# A nanobody at the surface of a Bacillales thioredoxin family protein

The starting design is a 121-residue nanobody that sits across several loops and short helical stretches of its target, a thioredoxin family protein from Bacillales.

Target sequence: MNEWTKEQFLKRLEKGDSGTLYLYTPLCGTCKVAGKMVEVLHEMFPKLSMGKADVNYLPDLAGKFQIESVPCLLLFKNGEVIEKIYAFYSVPFLYEKLTSL

Starting design: EVQLVESGGGLVQAGGSLRLSCAASGFIFSDALMDWYRQAPGKQRVVVASINSYGDTYYSNSVKGRFTISRDNAKNTVYLQMNSLKPEDTAVYYCAALGSPPGDGNYHFYWGQGTQVTVSS

Predicted starting complex, target first:
Amino acid sequence: MNEWTKEQFLKRLEKGDSGTLYLYTPLCGTCKVAGKMVEVLHEMFPKLSMGKADVNYLPDLAGKFQIESVPCLLLFKNGEVIEKIYAFYSVPFLYEKLTSL
Amino acid sequence: EVQLVESGGGLVQAGGSLRLSCAASGFIFSDALMDWYRQAPGKQRVVVASINSYGDTYYSNSVKGRFTISRDNAKNTVYLQMNSLKPEDTAVYYCAALGSPPGDGNYHFYWGQGTQVTVSS
């Protein structure tokens, strides 16, 4: 799953894409587990635009979308952020969230 | 309990300087992303400066070259040196942190109460 810059993410929204942005920090232990779950989903949804970003380099984006914690999975549909997921639970749980995109 | 306590705000003439401080407790400071946000009347709260755990800094275009963020991990304190202040810098300034309490495992955003900065023309 590719690392996105802020500009790459914003361009995908501008194009009306649907997918996810996985927000993490490298020092976050739970982010390693959550990140592996999102990698599994990336393989299961090849048509979705799915990327990741280290929030340490995105402070203005975190403010804009009012990010409350990491790990966080941002869901966007047709160019709009529609959901922020902080509790990942399981791959089946996340799978159901992504099927609506 | 996480606490972020801002100080150093006040009234200053245009062209003047202020130094804000934010004393932090309740999370692992050395690993945290530390931010200064500001909120002008009737506007949204926006980040103006950020310093991450690696020491990398970010500044908004409106303050770049005039403001300097720094951190002291030994004192669990982040600073904002504000030079060449303009009336447009008038706002409530908030210290914010993306940090993790010991044993938590997740990183959370925490907010201070804010400190008023007023720049008179």

Numbering is sequential along each chain, not by an antibody scheme. All structures and binding effects described here are computed rather than measured.

The binder's CDR3 pairs its backbone with target E68 and V70, while binder Y107 rests against target L27, C28 and V70. CDR1 touches target L27 and N56. CDR2 and the neighboring framework cover target N56, Y57, P59, D60 and G63. Each mutant is compared with the reference, the best design up to that point.

## The rim of the site and the CDR3 core

The mutant D31S/N52K/N106H is predicted to bind far more weakly than the start. Originally, binder D31 touches target L27, binder N52 meets target N56, and binder N106 hydrogen-bonds to target T30. The mutant cannot be placed reliably, and no single swap can take the blame.

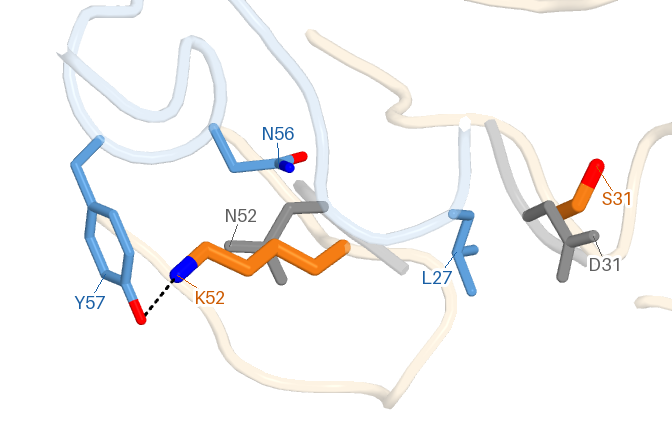
N52K and D31S near target L27, N56 and Y57, with old side chains gray, new ones orange and target residues blue. Dashes in these pictures mark polar contacts in a single prediction; the text follows the consensus of the predictions, so the two can differ.

With D56V, predicted affinity decreases sharply. Binder D56 in CDR2 only grazes target Y57, and the mutant has no dependable bound structure. So light a contact does not explain the loss.

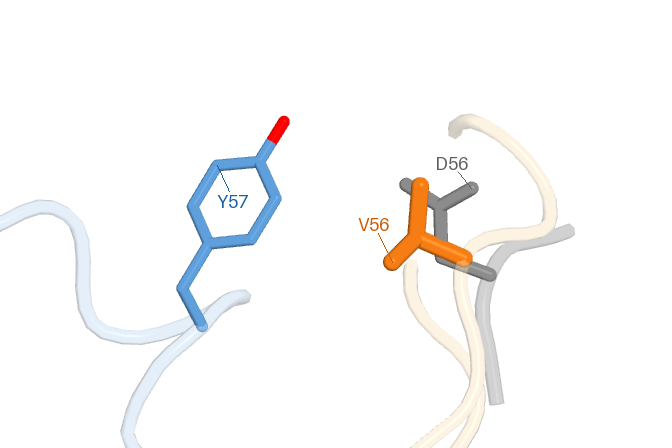
D56V beside target Y57.

Y107F makes a far better predicted binder and becomes the reference. The ring keeps its contacts with target L27, C28 and V70, along with the backbone bond to V70. Binder G105 gains backbone hydrogen bonds to target G29 and T30, and binder N106 settles against that threonine, although binder H108 leaves target S69. Removing the hydroxyl probably suits this nonpolar patch and lets the loop seat better.

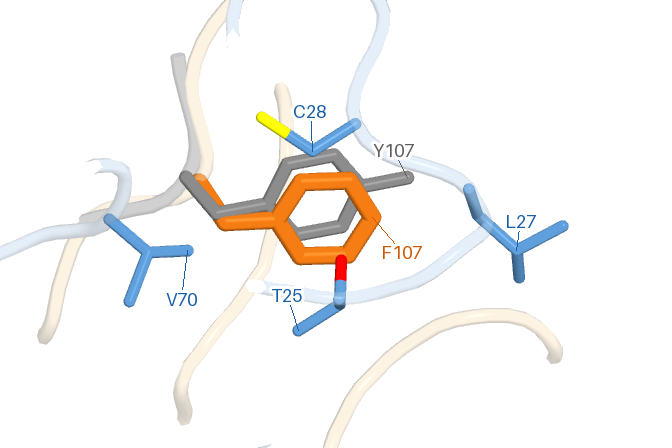
Y107F among target T25, L27, C28 and V70.

## The face around target N56 and P59

Predicted affinity is much lower with Y54N. In the reference, binder Y54 hydrogen-bonds to target D54 and lies against target N56 and Y57. The shorter asparagine scarcely reaches that tyrosine, and the new backbone bonds of binder G105 disappear too. A large ring seems needed to span this gap.

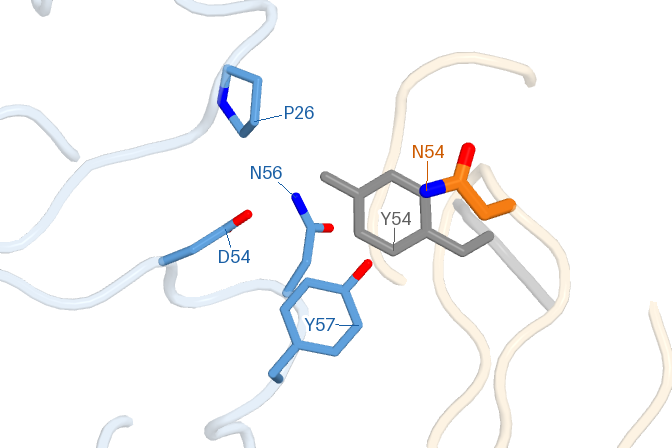
Y54N near target P26, D54, N56 and Y57.

Y58F gives a poorer predicted binder. Either ring at this CDR2 position covers target P59 and D60, so the contacts leave the difference unexplained. The same hydroxyl removal can evidently help at one site and hurt at another.

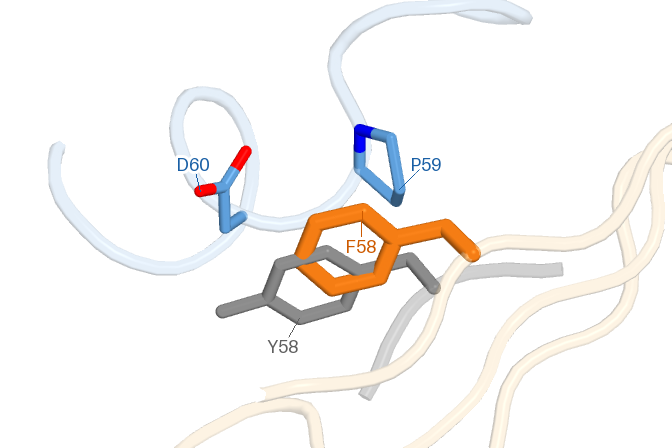
Y58F beside target P59 and D60.

For D56R/Y58E/L98A, predicted affinity decreases greatly, and no trustworthy pose emerges. Glutamate replaces a ring next to target D60 and could repel it, while alanine shortens the CDR3 leucine that meets target V55. Either might matter, as might the charge reversal at binder position 56.

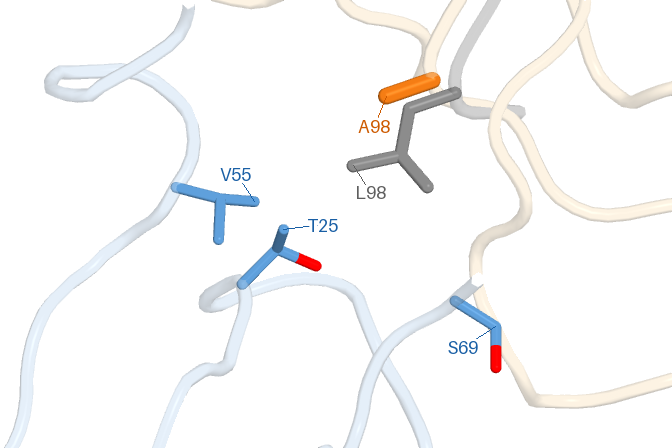
L98A near target T25, V55 and S69.

The Y58N mutant is predicted to bind more weakly. Asparagine gives up the contacts with target P59 and D60 and finds no lasting replacement, while binder G105 loses its bonds to the backbone of target G29 and T30. Neither a bare ring nor a small polar group matches tyrosine here.

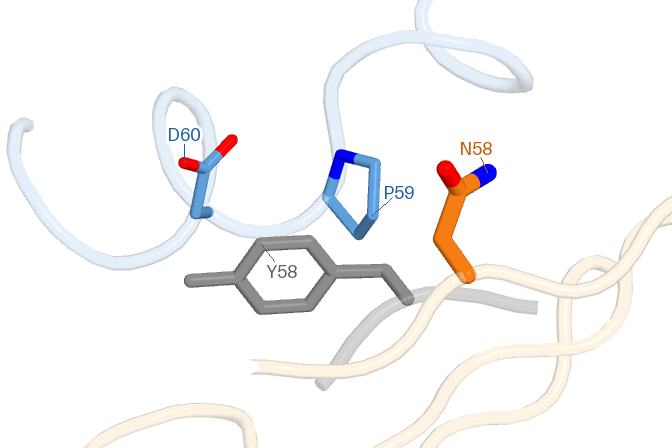
Y58N beside target P59 and D60.

L33Y/Y54M/F107N is a far poorer predicted binder, whose placement is uncertain. It enlarges a CDR1 residue near target V55, removes the ring over target Y57, and offers a polar amide to target L27, C28 and V70. Each is a plausible cost, but their effects cannot be separated.

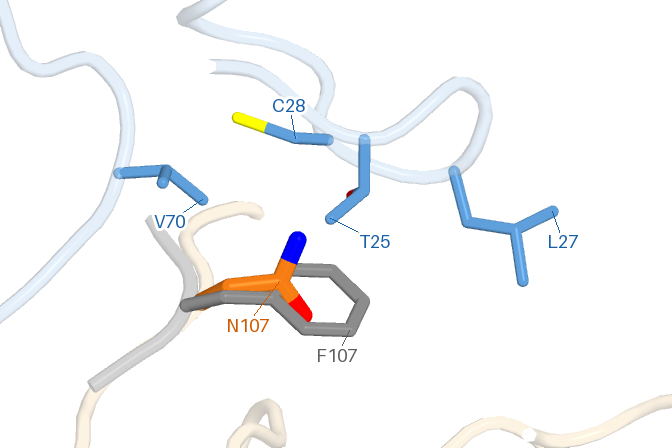
F107N, laid onto the earlier design's pose, with target T25, L27, C28 and V70.

With L33S, predicted affinity is much lower. Binder L33 only brushes target V55, N56 and P59, yet the serine mutant has no reliable pose. The leucine may fill space or support neighboring loops in a way that a small polar residue cannot.

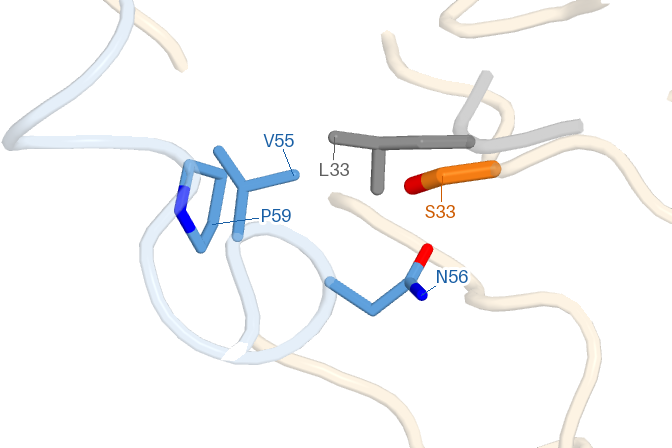
L33S near target V55, N56 and P59.

N52Y is predicted to bind far more weakly. Binder N52 nestles against target N56 and hydrogen-bonds to its backbone. No convincing complex is found with tyrosine, which is probably too bulky to reproduce this close polar fit.

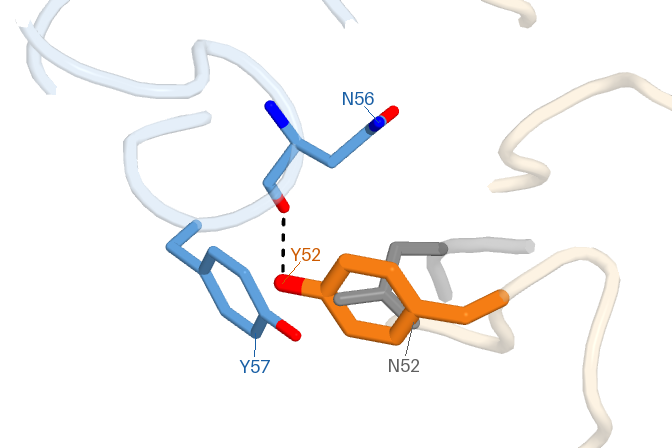
N52Y beside target N56 and Y57.

Predicted affinity increases with S53P, which joins Y107F in the reference. Serine hardly reaches target N56, whereas proline rests on both that residue and target L27. Binder L33 gains contact with target V55, and binder H108 with target S69, though binder Y54 loses its hydrogen bond to target D54. Proline may help by adding nonpolar surface and stiffening CDR2.

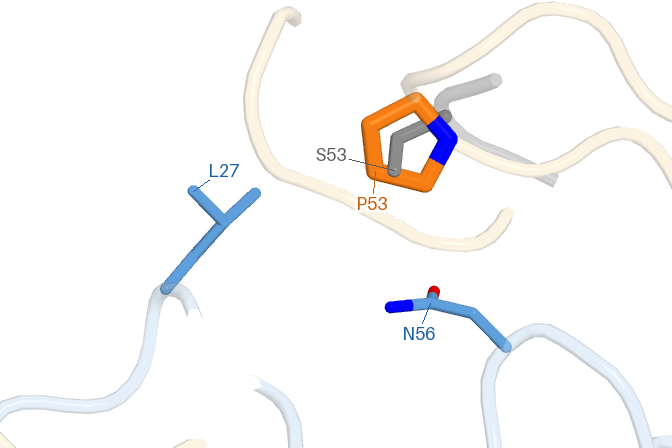
S53P near target L27 and N56.

## CDR3 and its CDR1 neighbor

On its own, L98A yields a much poorer predicted binder. Binder L98 lies against target V55 and V70, and with alanine the binding arrangement becomes uncertain. A methyl group likely leaves a gap between these valines. The swap may therefore have contributed to the result for D56R/Y58E/L98A.

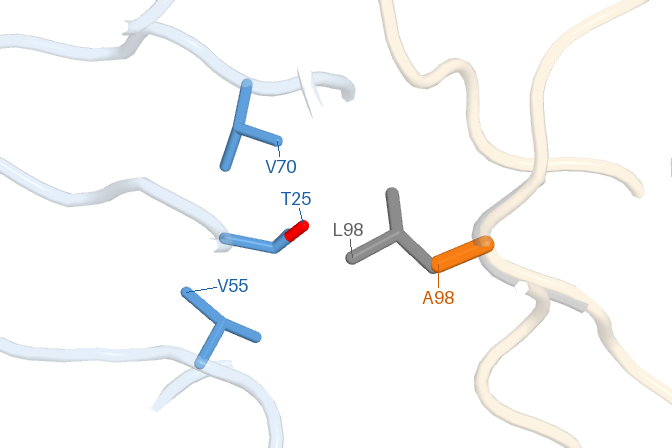
L98A, laid onto the earlier design's pose, with target T25, V55 and V70.

S100R leaves predicted affinity about the same and is not kept. Serine makes no persistent target contact, and arginine merely skims target L27, while binder L33 loses its contact with target V55. Extra reach alone appears to add little.

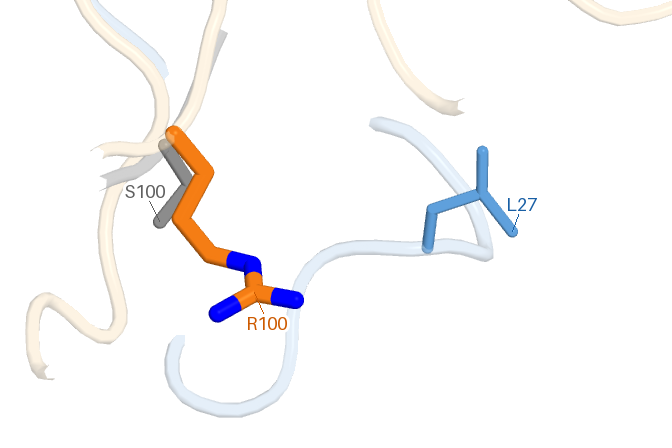
S100R near target L27.

The mutant D31E/S100R/P101V is predicted to bind more tightly, and all three swaps enter the reference. Binder E31 contacts target L27 as aspartate did, binder R100 grazes it, and binder V101, like the proline before it, has no steady partner. Binder P53 loses its contact with target L27. These contacts do not account for the gain. Since S100R alone is neutral, the other swaps or the combination presumably supply it.

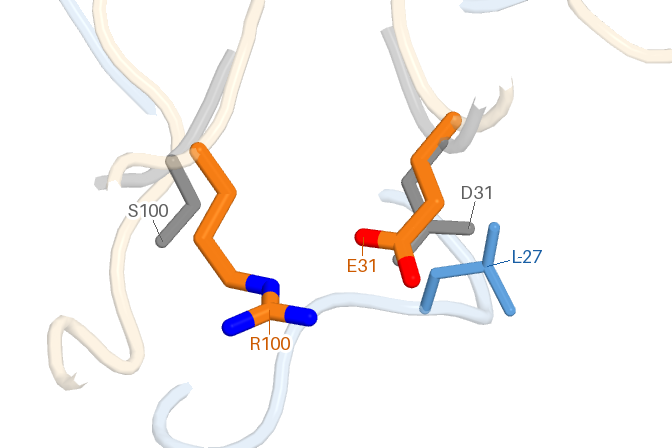
D31E and S100R beside target L27.

## The contacts around target V70 and P59

With H108Y, predicted affinity decreases steeply. Both side chains touch target S69, but farther away binder L33 loses contact with target V55, and binder P53 with target N56. Because this position lies between the residues that bond to the backbone of target E68 and V70, a larger ring may shift how the whole nanobody sits.

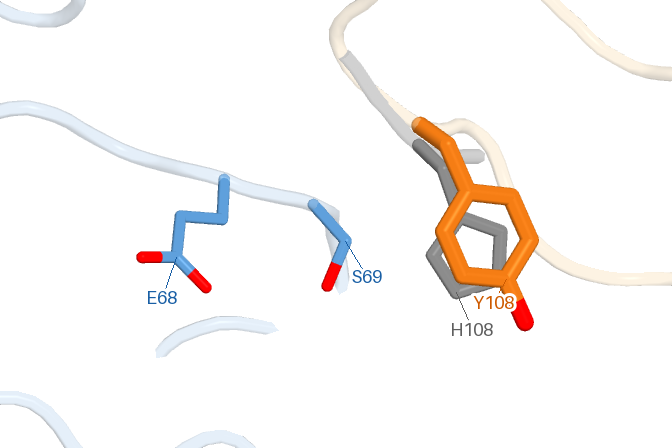
H108Y beside target E68 and S69.

S50R/N106Y/F109L has lower predicted affinity. Binder R50 adds hydrogen bonds to the backbone of target V55, L58 and P59. Binder Y106 trades the hydrogen bond to target T30 for one to the backbone of target Y86, and reaches target V70 and P71. Binder L109 stays bonded to target E68 but loses the phenylalanine's contacts with target A62 and I67, and binder Y37 leaves target G63. The lost packing may outweigh the added bonds, though no swap is isolated.

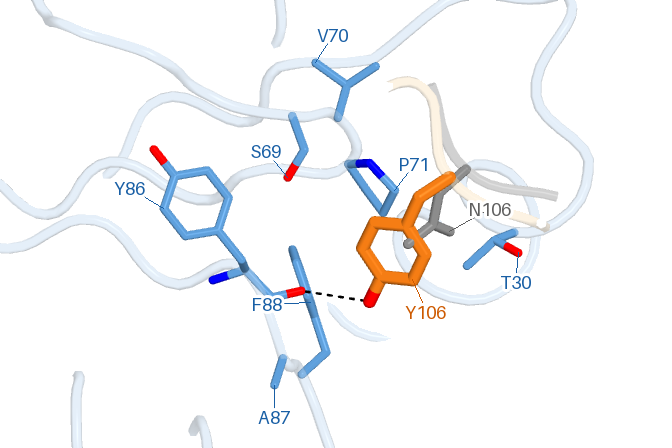
N106Y with surrounding target residues, including T30, V70, P71 and Y86.

F107L is a poorer predicted binder. Leucine keeps the backbone bond to target V70 and the contact with target C28, but no longer lies against target L27 or V70. Binder G105 also loses a hydrogen bond to target T30. This patch seems to reward the breadth of a ring as well as nonpolar character.

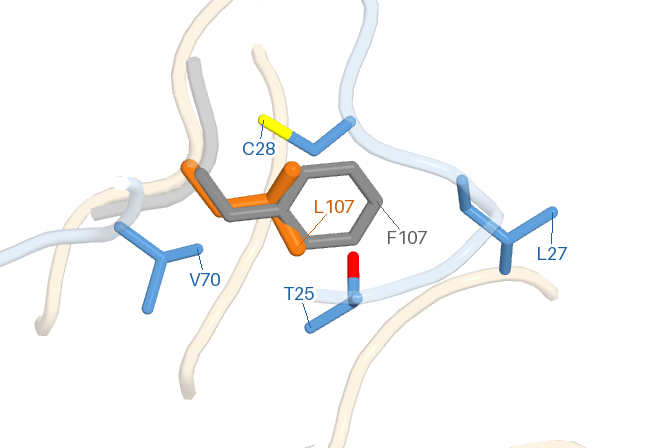
F107L among target T25, L27, C28 and V70.

The S50D mutant is predicted to bind more weakly. Aspartate touches target P59 as serine does, and new hydrogen bonds join binder Y37 to the backbone of target G63 and binder D56 to target Y57. However, binder P53 parts from target N56, and binder Y58 from target D60. A negative charge may be unwelcome so near that target aspartate.

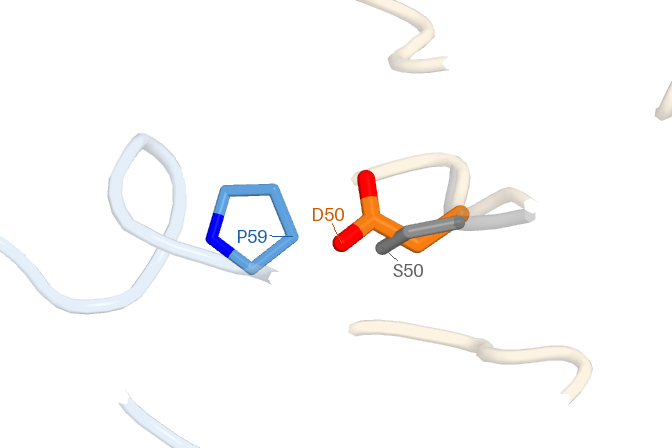
S50D beside target P59.

## The whole interface

The best design of the series carries D31E/S53P/S100R/P101V/Y107F, and its predicted affinity is far higher than that of the start. Its interface is modelled with confidence.

Final design: EVQLVESGGGLVQAGGSLRLSCAASGFIFSEALMDWYRQAPGKQRVVVASINPYGDTYYSNSVKGRFTISRDNAKNTVYLQMNSLKPEDTAVYYCAALGRVPGDGNFHFYWGQGTQVTVSS

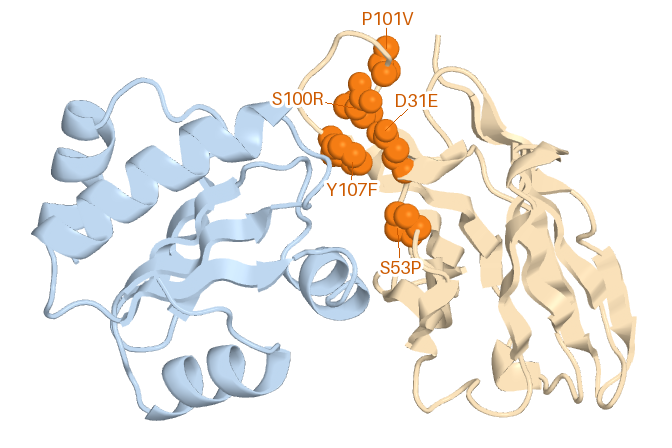
The final complex, with the target pale blue, the binder pale orange and side chains that differ from the start shown as orange spheres.

Against this target, the predictions favor a CDR3 that bonds to the backbone of target G29, T30, E68 and V70 and covers the nonpolar surface nearby. That means phenylalanine at binder position 107 over target L27, C28 and V70, leucine at binder position 98 against target V55, and histidine rather than tyrosine at binder position 108. Binder N106 and F109 also make close contacts, though neither is tested alone.

Along target V55 to D60, the predictions favor the binder's nonpolar L33, compact hydrogen-bonding N52, rigid P53, and tyrosines Y54 and Y58. They also favor keeping binder S50 small and neutral and retaining binder D56. They argue against shrinking these leucines and rings, adding a hydroxyl at binder position 107, or adding bulk at binder positions 52 and 108. Extra hydrogen bonds do not ensure higher predicted affinity when packing is lost along the way.